The target was a bacterial acetyltransferase.

Target sequence: MNYRLQRAVTDNLPQVLPLVQAYHLFENIQMTDESRNQAVGRLLSDSSLGGIWLIVVDTAISGYIALTFGYSIEFGGKDAFIDEFYIRPEFRGQGLGKHTLSQIQQEAKLLNIRALHLEVARLNTRAQKLYAQTNFQTRNKYMLMSARLT

Starting minibinder sequence: MKNEIKLLKKEKIKVKFKGFEFLLTYTAYSYKNKKGEEKKAAFIIAKALKKDPKAEKLLNKNVKEAFKKYAKEFKGYDEFYLAVAEAKGSKN

Every gain, loss or lack of change described here was estimated by computation, as were the structures; nothing was measured.

## Step 1: Positions 41 and 85

Changing the binder's alanine 41 to lysine and alanine 85 to glutamate made it far less likely to bind, by the model. The alanines, both on strands, had rested against target Pro14 and Ala22, respectively. The variant could not be placed reliably on the target, so its contacts were unknown. Long, charged side chains may have fitted poorly at either spot. The starting sequence remained the working design.

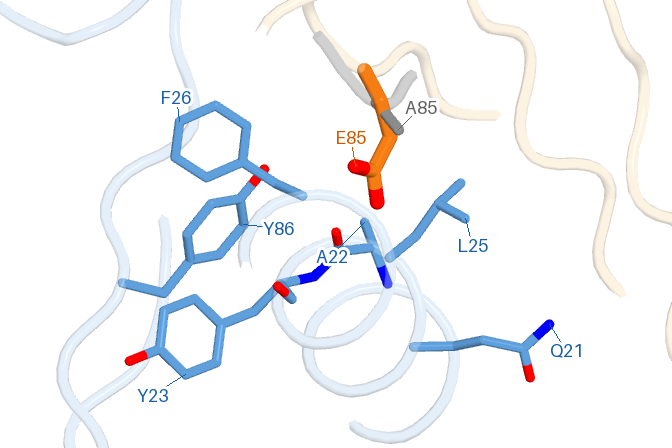
Alanine 85 to glutamate, overlaid on the earlier pose, with the old side chain gray, the new one orange and target residues, including Ala22, Leu25 and Phe26, blue. Only one of the repeated predictions is pictured each time, with dashes for its possible hydrogen bonds; the description keeps to bonds found in a majority of the models.

## Step 2: Positions 34 and 47

With lysine 34 changed to serine and lysine 47 to glutamine, the model judged the binder more likely to bind. Ser34, in a loop, kept the backbone hydrogen bond to target Asp11 and added another through its hydroxyl. Gln47, on a strand, lay against target Leu25 as the lysine had, and binder Ser90 gained contact with target Phe26. The new hydrogen bond plausibly helped, though neither edit was tested alone. Both entered the working design.

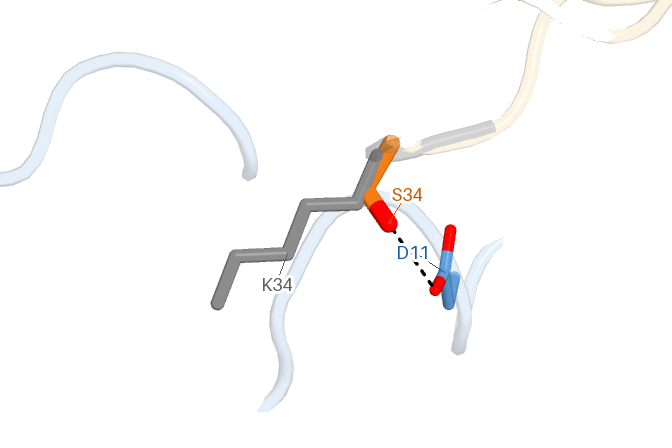
Lysine 34 to serine, beside target Asp11.

## Step 3: Position 43

Editing phenylalanine 43 to tryptophan lowered the predicted likelihood of binding. From its strand, the phenylalanine had nestled against target Leu17, Pro18 and Gln21. Tryptophan still met Leu17 and Pro18 but exchanged the packing at Gln21 for a hydrogen bond. Binder Tyr29 also lost target Leu13, and binder Ser90 lost target Phe26, suggesting that the larger ring disturbed the wider fit. Phe43 stayed.

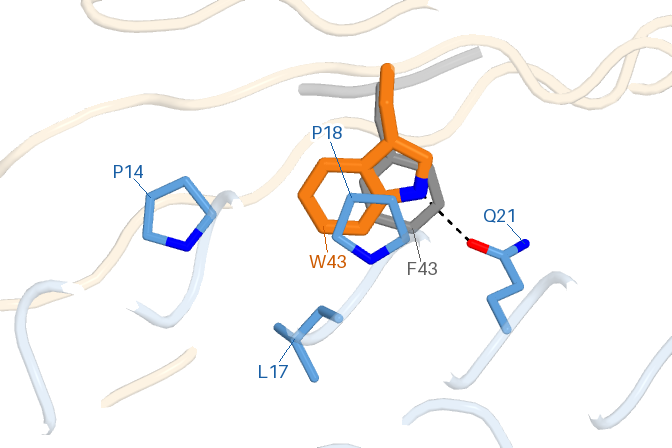
Phenylalanine 43 to tryptophan, with target Pro14, Leu17, Pro18 and Gln21.

## Step 4: Position 83

Alanine 83 to glutamate gave a design that was more likely to bind, according to the model. The alanine had made no lasting contact with the target. Glutamate reached from the strand to lie against target Pro18 and form a salt bridge with target Arg88. Pairing with that positive charge probably explained the gain, which came even though binder Ser90 slipped away from target Phe26. Glu83 joined the working design.

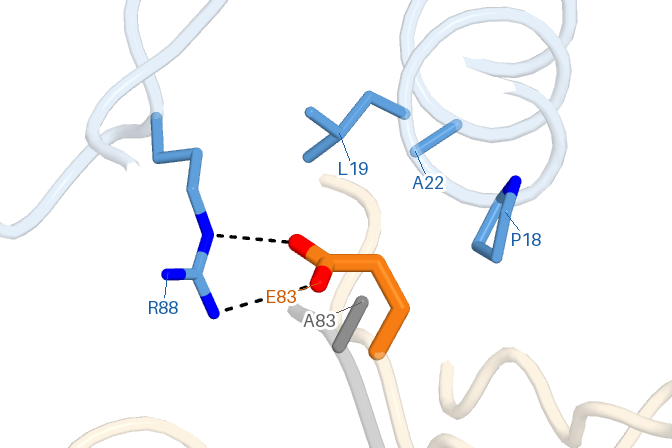
Alanine 83 to glutamate, near target Pro18, Leu19, Ala22 and Arg88.

## Step 5: Position 86

After glutamate 86 was changed to proline, the binder was predicted to be about as likely to bind as before. The loop glutamate had touched target Phe26 and Pro89 and formed a salt bridge with target Arg92. Proline gave up the bridge, kept the packing and added target Tyr86. Binder Glu83 and Ser90 also settled against target Arg88 and Phe26, respectively. Extra packing may have offset the lost charge pair. The working design kept Glu86.

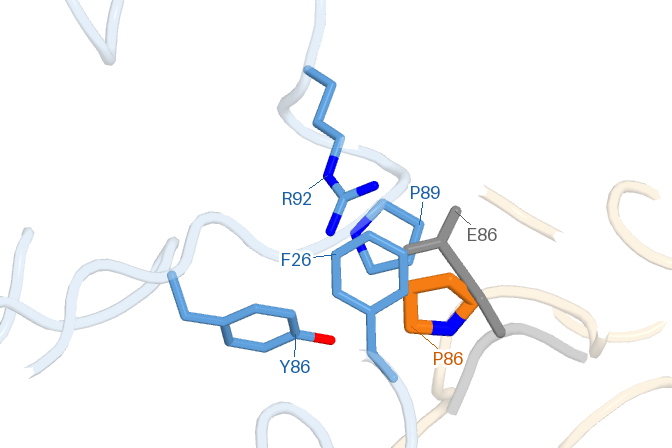
Glutamate 86 to proline, among target Phe26, Tyr86, Pro89 and Arg92.

## Step 6: Positions 79 and 87

Glutamate 79 to histidine, together with alanine 87 to leucine, raised the modelled likelihood of binding. The contacts offered little explanation. His79, on a strand, met target Pro14 just as glutamate had, and Leu87, in a loop, only grazed target Phe26, like the alanine before it. Elsewhere, binder Tyr81 recovered a contact with target Pro18 seen in the starting design. Both edits were carried forward, their separate contributions unknown.

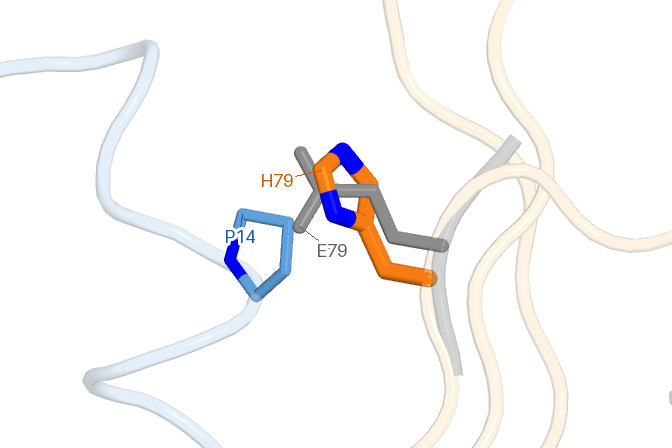
Glutamate 79 to histidine, next to target Pro14.

## Step 7: Positions 41 and 43

This step combined alanine 41 to isoleucine with phenylalanine 43 to tyrosine, and the model found the result less likely to bind. Ile41 reached target Pro18 as well as Pro14, while Tyr43 kept the ring's contacts and added a hydrogen bond to target Gln21. Binder Tyr81 gained a hydrogen bond to target Gln15 but left Pro18, and binder Leu7 and Tyr29 lost target Asp33 and Leu13, respectively. Added bulk on this strand may have unsettled its neighbors. Neither edit was kept.

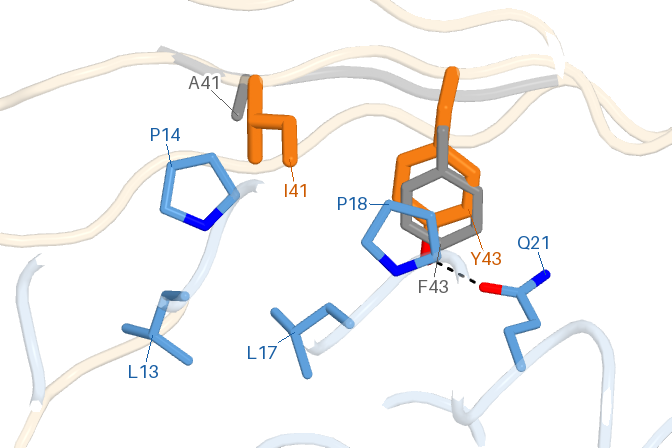
Phenylalanine 43 to tyrosine and alanine 41 to isoleucine, with target Leu13, Pro14, Leu17, Pro18 and Gln21.

## Step 8: Positions 5 and 84

Changing isoleucine 5 to lysine and valine 84 to alanine made binding less likely in the model. Lys5 preserved the loop's contacts with target Leu13 and Asn37, and strand position 84 still only skimmed the target. The main losses lay elsewhere: binder Leu7 left target Asp33, binder Tyr29 left target Leu13, and binder Thr27 lost its hydrogen bond to target Gln21. A charged residue may have suited the nonpolar patch around Leu13 poorly, but either edit could have been responsible. Both were dropped.

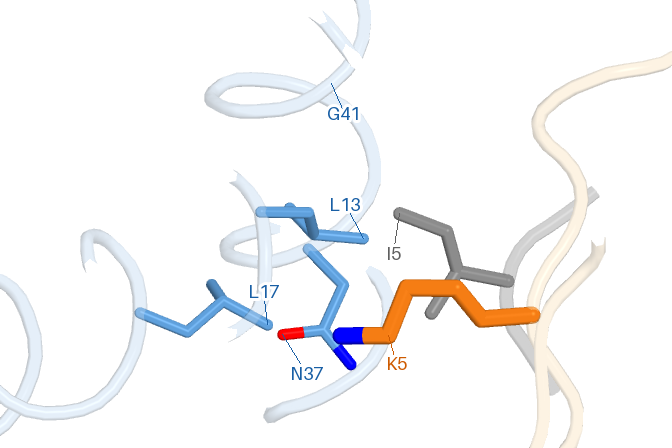
Isoleucine 5 to lysine, near target Leu13, Leu17, Asn37 and Gly41.

## Step 9: Position 1

Methionine 1 to glutamate left the computed likelihood of binding essentially unchanged. The methionine had no consistent partner on the target, and glutamate merely brushed target Ser45. This end of the chain probably sat too far out to matter much, and the working design retained Met1.

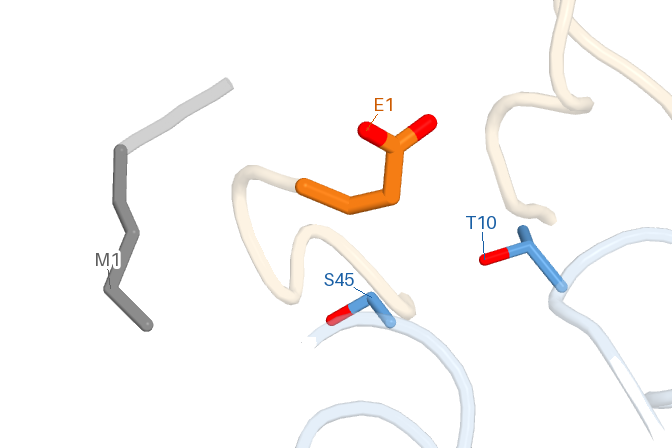
Methionine 1 to glutamate, with the old binder overlaid on the new pose beside target Thr10 and Ser45.

## Step 10: Positions 31 and 32

With tyrosine 31 edited to lysine and lysine 32 to arginine, the design was far less likely to bind, by the model. Tyr31 had spanned target Leu13 and Pro14 from its strand, whereas lysine met only Leu13. Arg32 lost its predecessor's faint touch on target Thr10. Removing an aromatic ring from the proline, a surface such rings often suit, seemed the likelier cause, although the edits were not separated. The working design took neither.

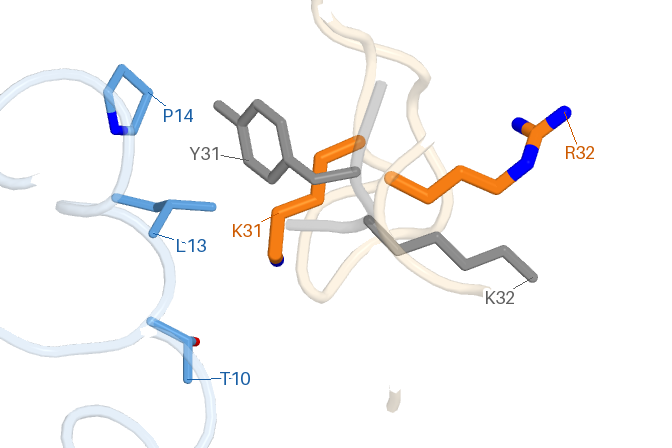
Tyrosine 31 to lysine and lysine 32 to arginine, with target Thr10, Leu13 and Pro14.

## Step 11: Positions 34 and 83

Serine 34 to alanine and glutamate 83 to phenylalanine together reduced the predicted chance of binding. Lacking a hydroxyl, Ala34 held target Asp11 only through the backbone. Phe83 lay against target Pro18, Leu19 and Arg88 but could not form the salt bridge, and binder Tyr81 and Ala85 lost target Pro18 and Leu25, respectively. Each edit removed a polar interaction, and the new ring apparently did not compensate. Ser34 and Glu83 remained.

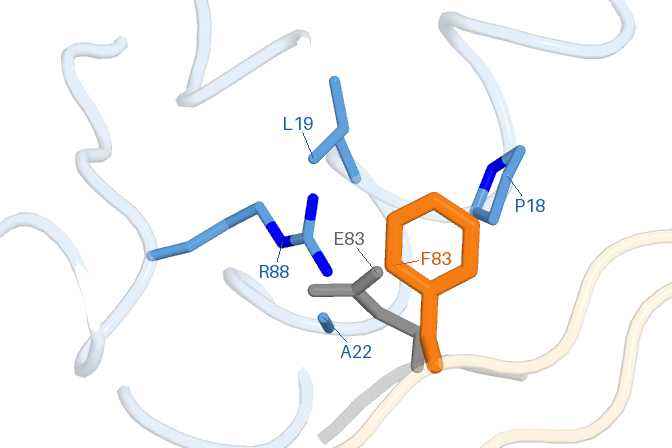
Glutamate 83 to phenylalanine, beside target Pro18, Leu19, Ala22 and Arg88.

## Step 12: Positions 31 and 84

When tyrosine 31 went to glutamine and valine 84 to glutamate, the model rated binding less likely. Like lysine earlier, Gln31 kept target Leu13 but lost Pro14. Glu84 made firmer contact with target Pro89 than valine had, yet brought its negative charge close to target Glu90, and binder Glu83 came away from target Pro18. The missing ring, charge repulsion or both could have accounted for the decline. The edits were discarded.

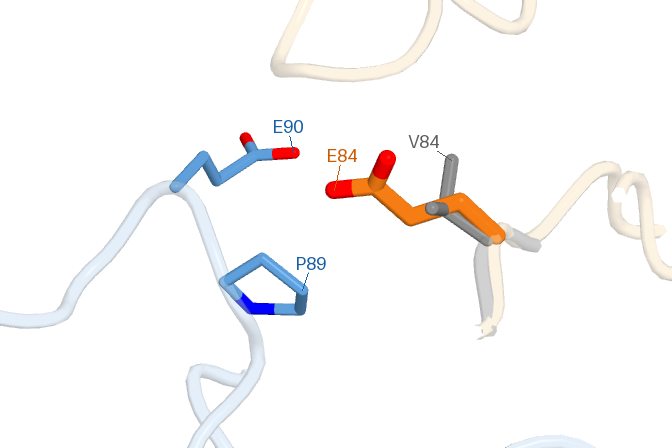
Valine 84 to glutamate, near target Pro89 and Glu90.

## Step 13: Positions 33 and 43

Asparagine 33 to histidine, paired with phenylalanine 43 to asparagine, left the binder far less likely to bind in the prediction. Asn33, at a strand's end, had only grazed target Asp11, while Phe43 had covered target Leu17, Pro18 and Gln21. No dependable arrangement of the new complex emerged. A small polar side chain probably could not replace the ring on that largely nonpolar surface, though His33 may also have contributed. The working design was unchanged.

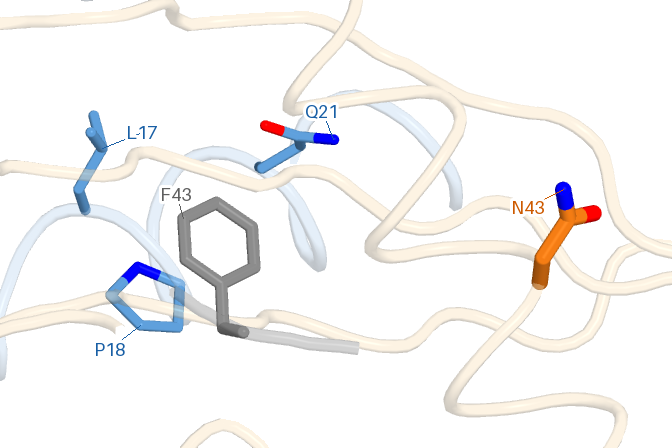
Phenylalanine 43 to asparagine, overlaid on the earlier pose with target Leu17, Pro18 and Gln21.

## Step 14: Position 83

Shortening glutamate 83 to aspartate made the design neither clearly more nor less likely to bind, by the model. Aspartate preserved the salt bridge to target Arg88, but lost target Pro18 and sat near the negative target Glu90. Binder Val84 gained some packing, while binder Ile45, Tyr81 and Ala85 lost some. The level outcome suggested that charge mattered more here than length. Glu83 stayed in the working design.

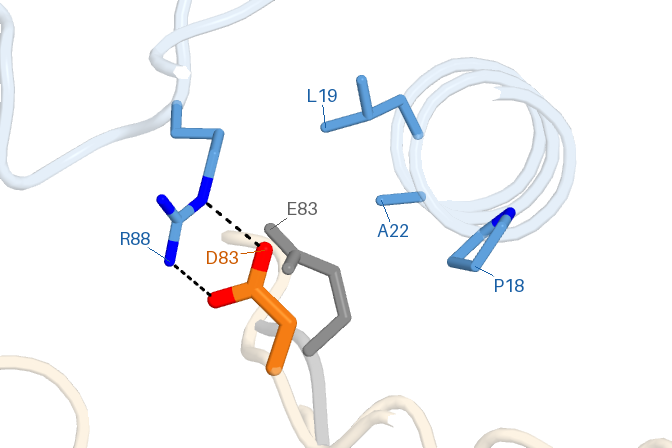
Glutamate 83 to aspartate, with target Pro18, Leu19, Ala22 and Arg88.

## Step 15: Positions 83 and 88

Editing glutamate 83 to serine and lysine 88 to arginine lowered the modelled chance of binding. The binder's new loop arginine behaved like the lysine, touching target Phe26 and pairing with target Glu27. Ser83, however, scarcely reached target Pro18 and had no charge to offer target Arg88. The lost salt bridge was the likelier cause, consistent with the other residues tried at position 83, though this step did not isolate it. Neither edit was adopted.

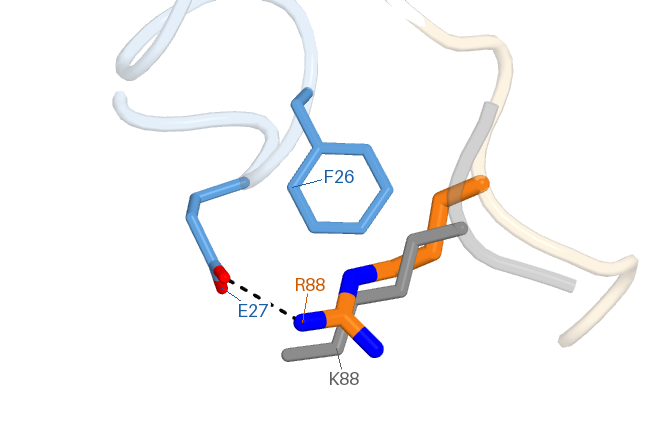
Lysine 88 to arginine, beside target Phe26 and Glu27.

## Step 16: Position 86

Glutamate 86 to glutamine produced a binder that the model considered about equally likely to bind. Glutamine still rested on target Phe26 and Pro89, and a hydrogen bond replaced the salt bridge to target Arg92. Together with the proline result, this implied that the position did not need a charge. The working design again kept Glu86.

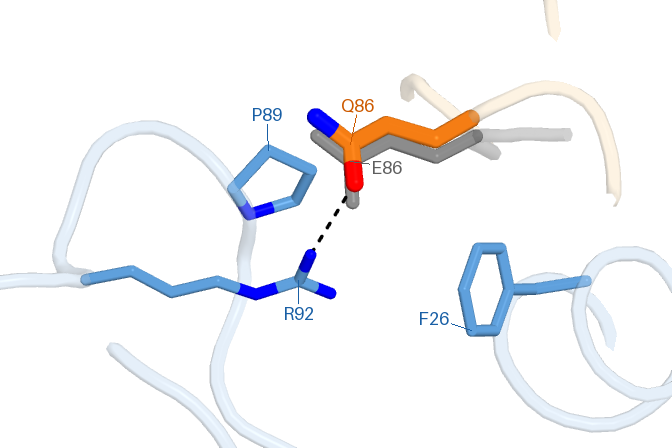
Glutamate 86 to glutamine, with target Phe26, Pro89 and Arg92.

## Step 17: Positions 5 and 85

Changing isoleucine 5 to serine and alanine 85 to phenylalanine made binding far less likely, according to the model. Ser5 traded packing against target Leu13 and Asn37 for a hydrogen bond to Asn37. Phe85 kept target Ala22 and Leu25 and extended to Phe26 and Pro89, but binder Ala41 and Glu83 lost target Pro14 and Pro18, respectively. The ring may have wedged the surfaces apart, or serine may have left a nonpolar patch uncovered. Both edits were set aside.

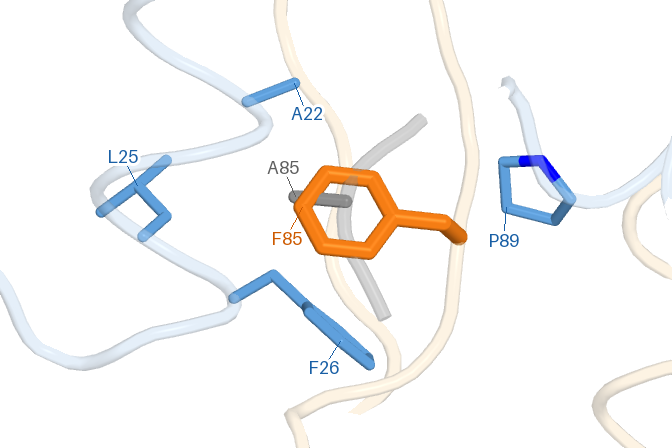
Alanine 85 to phenylalanine, among target Ala22, Leu25, Phe26 and Pro89.

## The final design

The best design overall came from step 6 and was predicted to be far more likely to bind than the starting sequence. It carried lysine 34 to serine, lysine 47 to glutamine, glutamate 79 to histidine, alanine 83 to glutamate and alanine 87 to leucine.

Final sequence: MKNEIKLLKKEKIKVKFKGFEFLLTYTAYSYKNSKGEEKKAAFIIAQALKKDPKAEKLLNKNVKEAFKKYAKEFKGYDHFYLEVAELKGSKN

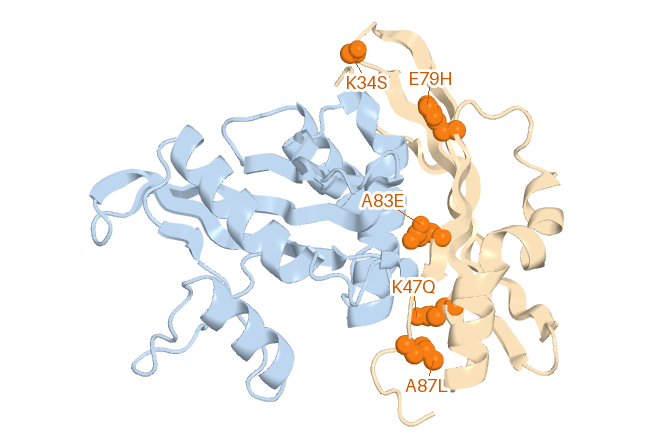
The final complex, with the target pale blue, the binder pale orange and side chains that differ from the start as orange spheres.

## What this target wanted

The predictions favored a sheet laid against the target's helical surface from Leu13 to Phe26, with binder Tyr31 over target Leu13 and Pro14, and binder Phe43 over target Leu17, Pro18 and Gln21. Nonpolar Ile5 and small Ala41 and Ala85 completed the binder's fit. Every variant that replaced one of these binder residues fared worse, although only position 43 was edited alone.

Around that core, the model preferred an acidic side chain at binder position 83, facing target Arg88, with glutamate and aspartate serving similarly. Paired edits also supported a hydroxyl at binder position 34, beside target Asp11. Binder positions 1 and 86 tolerated the edits tried.

The predictions argued against enlarging side chains that already fitted, replacing core rings with polar residues, and putting an acid near target Glu90 without a positive partner. An extra local contact was no guarantee of improvement when contacts elsewhere gave way.